# Designing a nanobody against a DUF2218 domain protein

The target is a DUF2218 domain-containing protein from Micromonosporaceae.

Target sequence: MPTTTATVRTDRPERYIKQLVSHMGRKIPAELATDGTGTLRFPTGGRVTLTPTDGALILLADATDAAGLAAAEDVVARHLIRFAAHEQLTVTWRPVGVDADAEDPR

Starting nanobody (numbered sequentially, like the target): QVQLVETGGGLVQAGGSLRLSCATSGFFSPINLYGWYRQAPGKERELVASILLSGITSYADSVKGRFTISRDNAKNTISLEMNSLKPDDTAVYYCNIYNLLRQRQSNWGQGTQVTVSS

Folding the sequences together gives this model.
């Protein structure tokens, strides 16, 4: 279960989630929950969950294999960057549960 | 910081069931991924199940269909219902909170031992 996350700093997390879910929903299964959480399910086996927080959009990607993970990451990142071109957002994915490069969690 | 206390482990025969519980001592938050991990002797610690505040869950392939993660907002607990247990499930089980905003895991607790006899 390869899993990565990205934290996208923005004052408009709900807007980008709605825009991405609406755009992708014609192509792939996409849901927007009442709490503002978005879910995208990719045919390549990936899933991306979009969670709004105060000042940030949190992305969580998981997939059955590394190729499906990379495909889902790329699609979501490219669309977000394009939707937010005037904000010049960056999307950096980091593995969950890998401590080799992380600070001590204590 | 957050103190994690795992309970519910024990010795069980193959095919049996156990329910693990973890008291988080903090409120559930959309910035956190709540997870159960396990570490068998000689192996690396692995994520077996996770849950978001929204209720979205993920499972390792080795436990899918047999394990169910859940949370109780009123008690601030995370549970792992383990059914159809196999000797390969023998491990120390830990709950942990991964902060998605800061991209860091919480401190590890002592864990709870699960032993599945054949």
């Amino acid at each position: 279960m390869p899993t990565t996350t990205a934290t996208v700093r923005t004052d408009r997390p709900e807007r980008y989630i709605k825009q991405l879910v609406s755009h992708m929903g014609r192509k792939i299964p996409a849901e927007l929950a009442t709490d503002g959480t978005g879910t995208l399910r990719f045919p390549t086996g990936g899933r991306v969950t979009l969670t709004p927080t105060d000042g940030a959009l949190i992305l969580l990607a998981d997939a059955t294999d590394a190729a499906g993970l990379a495909a889902a990451e790329d699609v979501v990142a490219r669309h977000l960057i394009r939707f937010a071109a005037h904000e010049q957002l960056t999307v950096t994915w980091r593995p969950v549960g890998v401590d080799a490069d992380a600070e001590d969690p204590r | 910081q957050v103190q994690l206390v795992e309970t519910g482990g024990g010795l069980v025969q193959a095919g049996g069931s156990l329910r693990l519980s973890c008291a988080t001592s903090g409120f559930f938050s959309p910035i956190n991924l709540y997870g159960w991990y396990r570490q068998a002797p000689g192996k690396e610690r692995e994520l077996v199940a996770s849950i978001l505040l929204s209720g979205i869950t993920s499972y390792a392939d080795s436990v899918k269909g047999r394990f169910t993660i859940s949370r109780d907002n009123a008690k601030n607990t995370i549970s792992l219902e383990m059914n159809s247990l196999k000797p390969d499930d023998t491990a120390v089980y830990y709950c942990n909170i991964y902060n998605l905003l800061r991209q860091r895991q919480s401190n590890w607790g002592q864990g709870t031992q699960v032993t599945v006899s054949s």

All structures and binding effects here are inferred by computation, not observed in experiments.

## The CDR1 and CDR3 flanks

Round 1 makes F28L and I31V in the binder, and predicted binding stays about level. Position 28 has no stable contact with either side chain. The smaller Val31 keeps isoleucine's contact with target Thr53 and adds target Ile58, without evident benefit. The starting design remains the current lead.

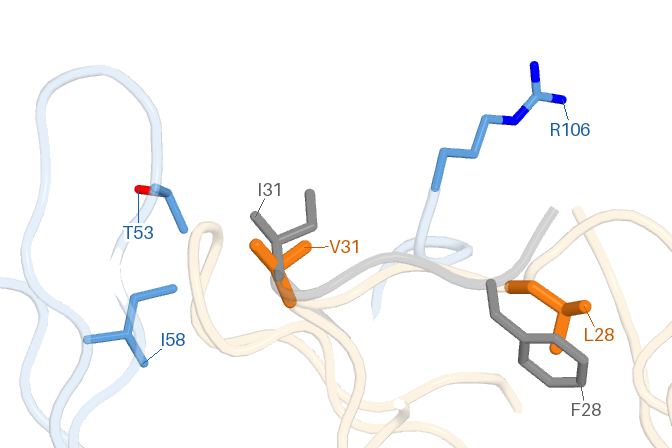
I31V and F28L near target Thr53 and Ile58, with old side chains gray, new ones orange and target residues blue. In every panel, a dashed line is a polar contact in that particular model; the text goes by what most predictions agree on, which may be fewer bonds.

Round 2 combines I31V, S54N, Q105F and S106V, and predicted affinity is compromised. Val31 trades target Thr53 for Ile58, Asn54 hydrogen-bonds to target Thr37, and Phe105 rests on target Gly97. Val106 loses serine's faint touch on target Pro105. No single mutation can be blamed from this result.

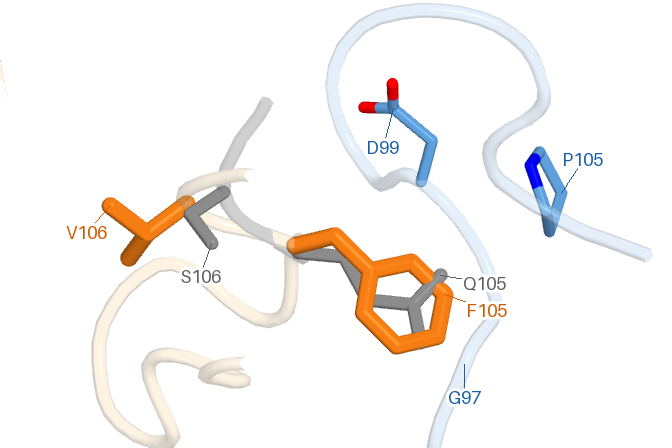
Q105F and S106V with target Gly97, Asp99 and Pro105.

With I31F, L52H, I56D and L100N in round 3, the modelled hold loosens sharply. No reliable pose emerges. Previously, binder Leu52 lay against target Thr49 and Leu60, and binder Leu100 against target Thr5 and Ile58. Polar replacements plausibly suit these nonpolar contacts poorly, though the other mutations may contribute.

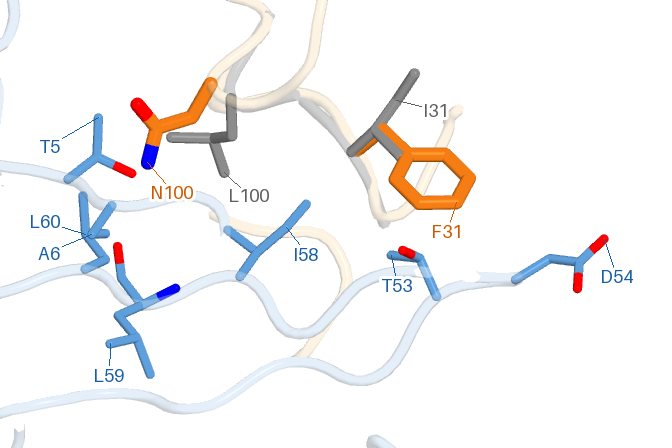
L100N and I31F overlaid on the earlier pose, near target Thr5, Thr53, Ile58 and Leu60.

Round 4 tries P30E, Q103R, Q105L and S106Q, which greatly weaken the predicted association and leave the pose uncertain. Binder Gln103 had hydrogen-bonded to the backbone of target Thr5 and leaned on target Arg94, while the other positions made only glancing contact. An arginine beside Arg94 might be repelled, but that is untested alone.

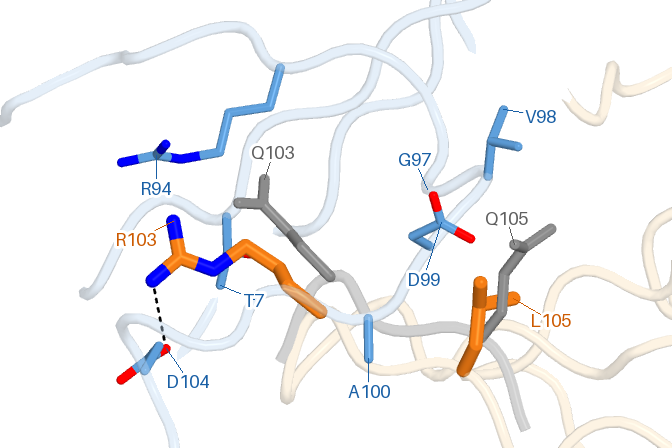
Q103R and Q105L with target Thr7, Arg94, Gly97 and Asp99.

Given Q105F alone in round 5, predicted binding drops. The ring lies against target Gly97 and Ala100, where glutamine only grazed the surface, but binder Gln103 loses its bond to target Thr5. The bulky ring may fit this loop awkwardly despite the extra contact.

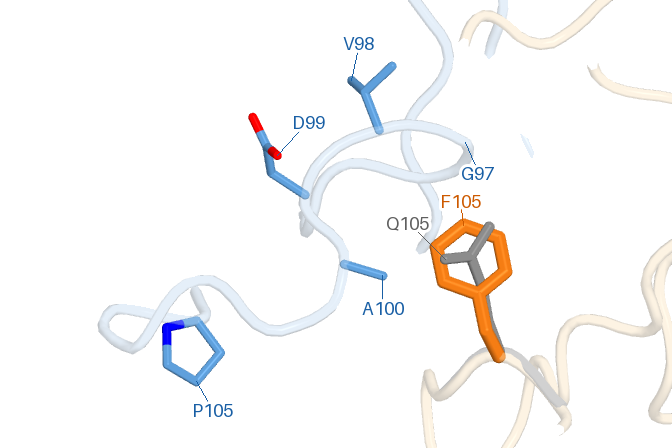
Q105F beside target Gly97, Asp99 and Ala100.

## CDR2 and the target's strands

Round 6 tests S54T, and computed affinity is worse. Serine brushed target Asp35 and Thr37, whereas threonine sits against Thr37 without a hydrogen bond. The contacts do not explain the loss, and the starting design still leads.

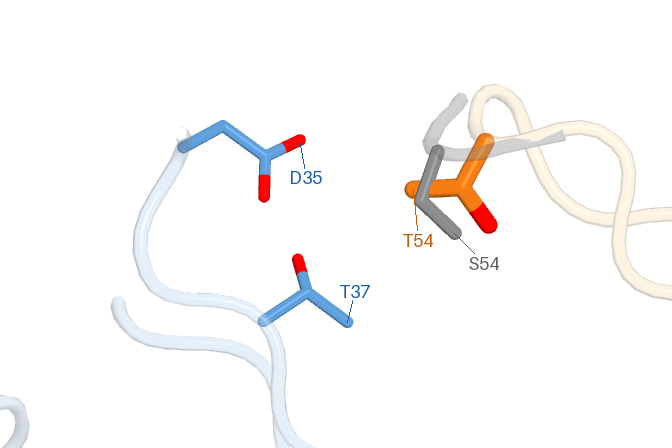
S54T with target Asp35 and Thr37.

With L53F, S54N, S58R and Q105L in round 7, the predicted hold tightens. Serine at 58 hardly reached the target. Arg58 stretches across target Arg47, Leu60 and Asp62, forming a salt bridge with Asp62 and hydrogen bonds to Thr49 and the Leu60 backbone, despite the like charge of Arg47.

Binder Asn54 bonds to target Thr37, and binder Leu105 touches target Gly97 while its backbone bonds to Asp99. Phe53, like the leucine before it, has no stable contact. Binder Tyr98 gains contacts with target Gly97 and Val98. Binder Gln103 exchanges its bond to target Thr5 for one to Arg94, so the Thr5 bond appears dispensable. All four mutations enter the current lead.

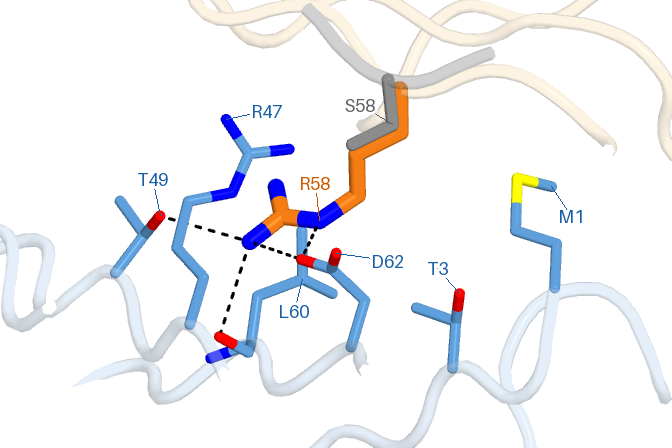
S58R among target Arg47, Thr49, Leu60 and Asp62.

Round 8 reverts one of them with R58S, weakening the modelled association. The salt bridge, hydrogen bonds and packing at 58 disappear, and binder Arg104 loses contact with target Asp99. This isolates a contribution from Arg58, probably because serine is too short to cover the patch. Arginine stays.

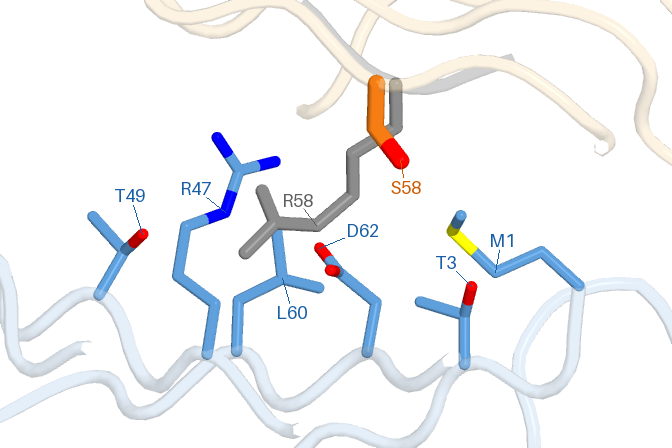
R58S with target Arg47, Thr49, Leu60 and Asp62.

## CDR3 around target Ile58

Given L100I and L101F in round 9, predicted binding drops steeply, with no dependable pose. In the current lead, both leucines press against target Ile58, and the Leu100 backbone bonds to target Thr7. Both replacements are hydrophobic, so the difficulty may be shape, from earlier branching at 100 or a ring at 101.

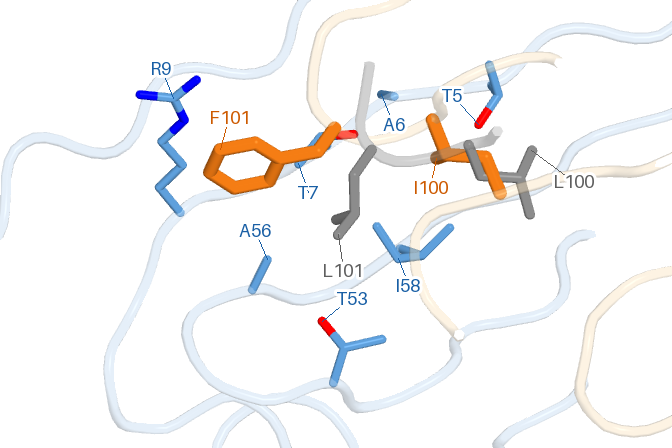
L100I and L101F near target Thr5, Thr7, Arg9 and Ile58.

Round 10 combines I56L, T57Y, L100I and L101A, and expected affinity is severely compromised. Again the binder cannot be placed reliably. Both leucines facing target Ile58 are replaced, as is binder Thr57, whose backbone bonded to target Arg47. L100I is shared with round 9, making it a suspect, though it is never tested alone.

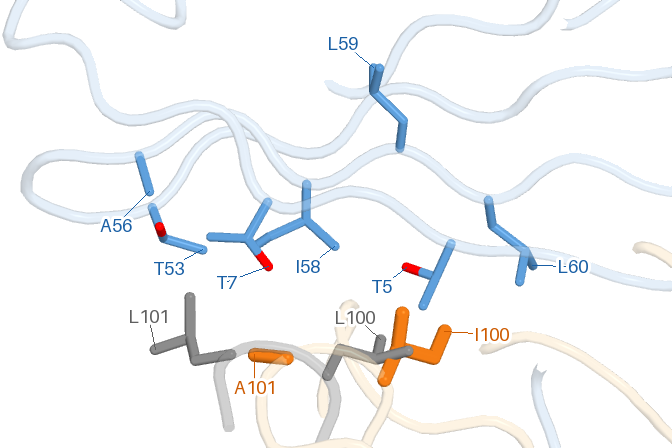
L100I and L101A near target Thr5, Thr7, Ile58 and Leu60.

## CDR1 and CDR2, from target Asp35 to Asp62

With P30R and I31V in round 11, the computed hold tightens. Proline only skimmed the target, while Arg30 bonds to the backbone of target Asp35 and Pro52 and lies along Thr51 and Thr53. Its long side chain is well suited to reaching backbone carbonyls. Val31 touches target Thr53 and Ile58, and binder Phe53 now meets target Asp35 and Thr51. Round 1 hints that arginine matters more than valine, but both are carried forward.

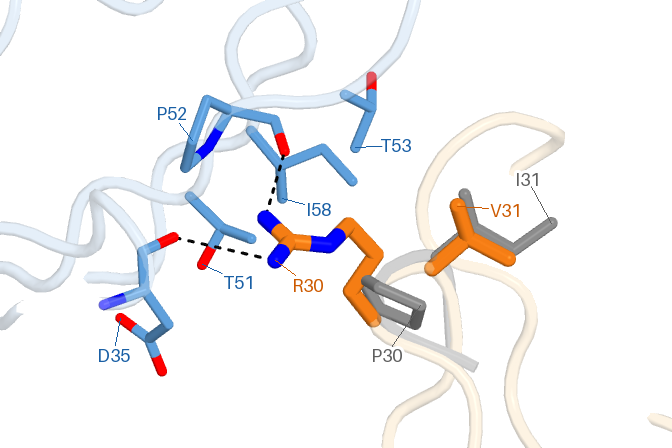
P30R and I31V with target Asp35, Thr51, Pro52, Thr53 and Ile58.

Round 12 makes R58F, which strengthens the predicted association. Phenylalanine gives up the salt bridge and hydrogen bonds, yet still covers target Arg47, Leu60 and Asp62 and adds Thr3. It also removes the positive charge beside Arg47. Taken with serine's result, this suggests that covering the patch matters more than pairing with Asp62. Phe58 joins the current lead.

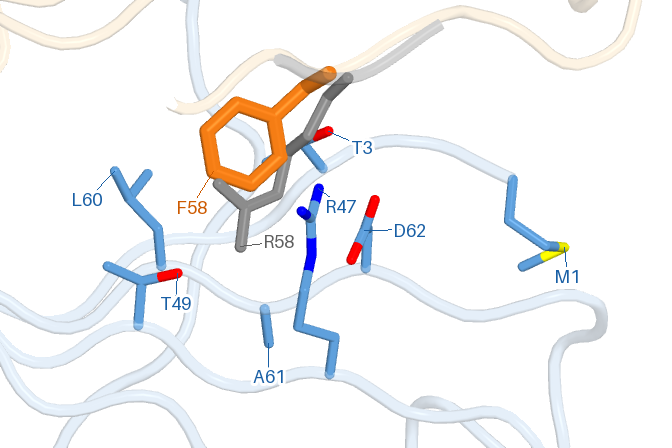
R58F against target Thr3, Arg47, Leu60 and Asp62.

Given F53T in round 13, modelled binding drops heavily. The ring lay against target Asp35 and Thr51, and threonine makes no lasting contact. Binder Leu33 also loses target Val96, and binder Phe58 loses target Thr3, despite gains elsewhere. Although Phe53 had no stable contact on arrival, its bulk now appears to help seat the binder.

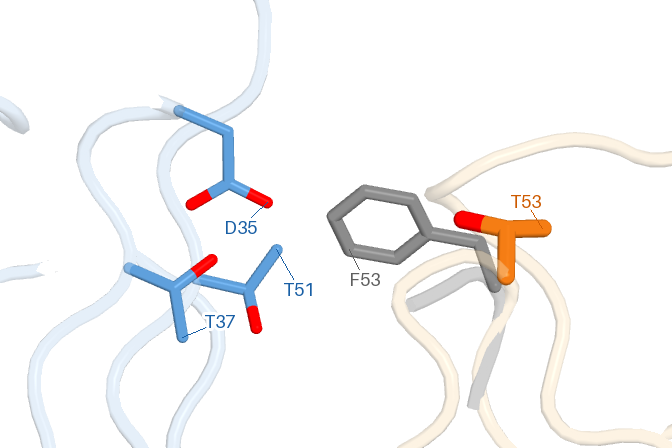
F53T near target Asp35, Thr37 and Thr51.

Round 14 pairs R30S with L105T, and predicted affinity is compromised. Ser30 loses the bonds to the backbone of target Asp35 and Pro52, and binder Phe53 slips off Asp35. Thr105 keeps target Gly97 and gains hydrogen bonds to Asp99. Losing arginine's reach is the likelier cause, though the mutations are not separated.

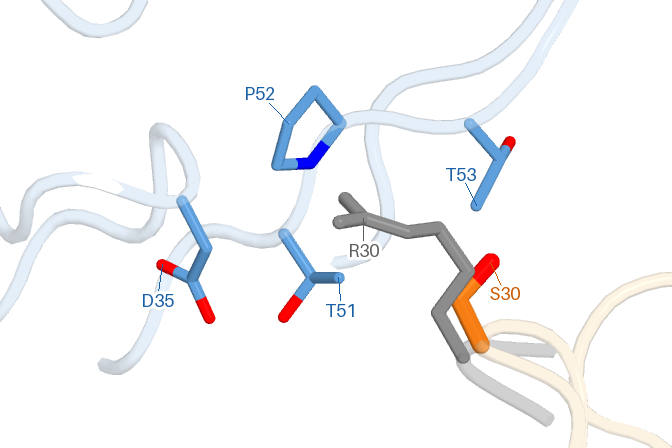
R30S with target Asp35, Thr51, Pro52 and Thr53.

With N54T and L105R in round 15, the predicted hold loosens greatly. The pose shifts. Thr54 touches target Thr37 but lacks asparagine's bonds to Asp35 and Thr37. Arg105 only grazes target Gly97 and Asp99, where leucine sat snugly, and forms no salt bridge. Binder Phe53 and Leu33 also lose their contacts. Threonine at 54 was unfavorable in round 6 too, but either mutation could contribute.

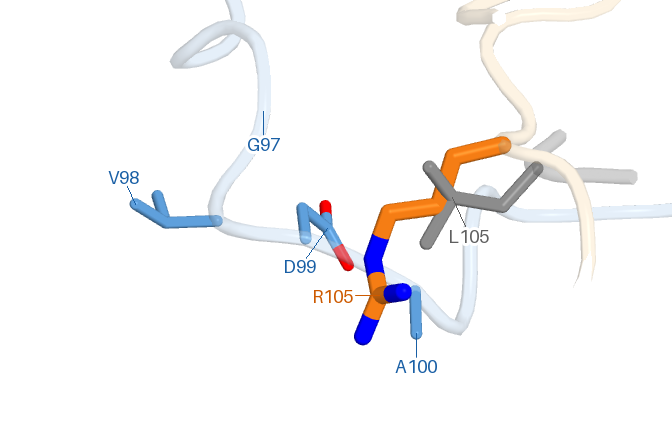
L105R beside target Gly97, Asp99 and Ala100.

## CDR3 and its neighboring loops

Round 16 introduces Y98Q and R104H, weakening the computed association. The binder adopts a different pose. Its Tyr98 had lain along target Val96, Gly97 and Val98 and bonded to the Val98 backbone, whereas Gln98 merely brushes target Asp35, Thr37 and Thr51. His104 loses arginine's salt bridge to target Asp99. Together the mutations probably release this target loop.

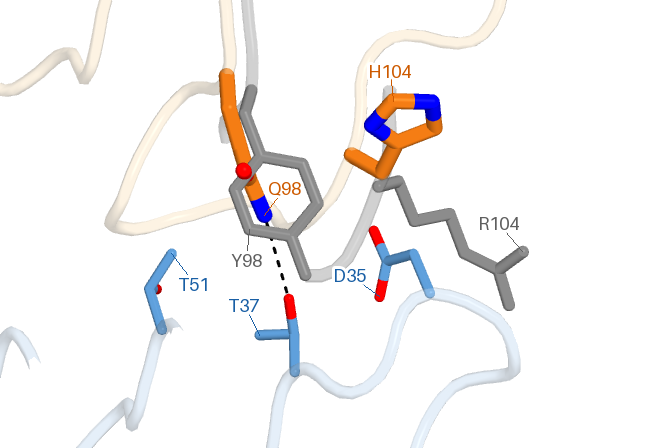
Y98Q and R104H near target Asp35, Thr37 and Thr51, with the old binder overlaid on the new pose.

Given L33W, F53Y, I56Y and L101Y in round 17, predicted binding falls sharply, and no credible pose is found. The original side chains touched target Val96, Asp35 and Thr51, Thr49, and Ile58, respectively. Every replacement is larger, so crowding is plausible, but its location is unknown.

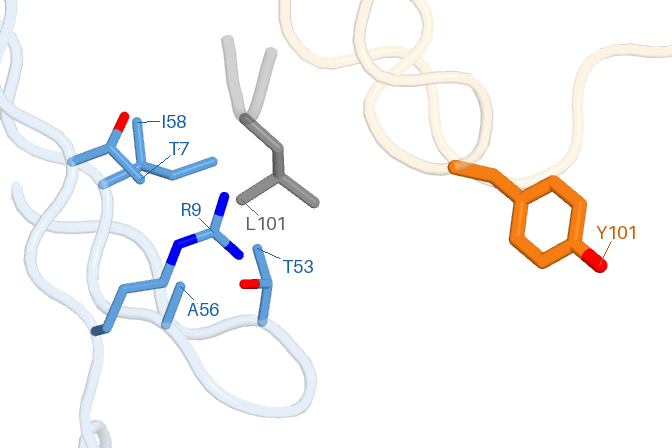
L101Y overlaid on the earlier pose, near target Thr7, Arg9 and Ile58.

## The whole interface

The best design comes from round 12 and carries P30R, I31V, L53F, S54N, S58F and Q105L. It is predicted to bind far better than the start, with a confidently modelled interface.

Final sequence: QVQLVETGGGLVQAGGSLRLSCATSGFFSRVNLYGWYRQAPGKERELVASILFNGITFYADSVKGRFTISRDNAKNTISLEMNSLKPDDTAVYYCNIYNLLRQRLSNWGQGTQVTVSS

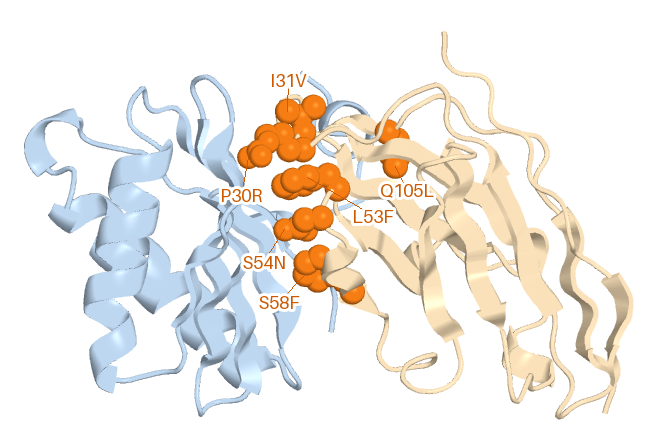
The final complex, with the target pale blue, the binder pale orange and side chains that differ from the start as orange spheres.

The predictions favor aromatic side chains at two binder positions, each supported by a single mutation: Phe58 over target Thr3, Arg47, Leu60 and Asp62, and Phe53 against target Asp35 and Thr51. With less isolated evidence, they favor long or amide hydrogen-bond donors near target Asp35, supplied by Arg30 and Asn54.

They also favor keeping binder Leu52 against target Leu60, and Leu100 and Leu101 against target Ile58. The target loop from Val96 to Asp99 appears to want the binder's aromatic Tyr98, positive Arg104 and moderately sized Leu105.

The modelled results argue against small side chains at 53 and 58, threonine at 54 and phenylalanine at 105. Replacing binder Leu100 or Leu101 also looks risky, since every variant that does so loses a reliable pose, although each carries more than one mutation.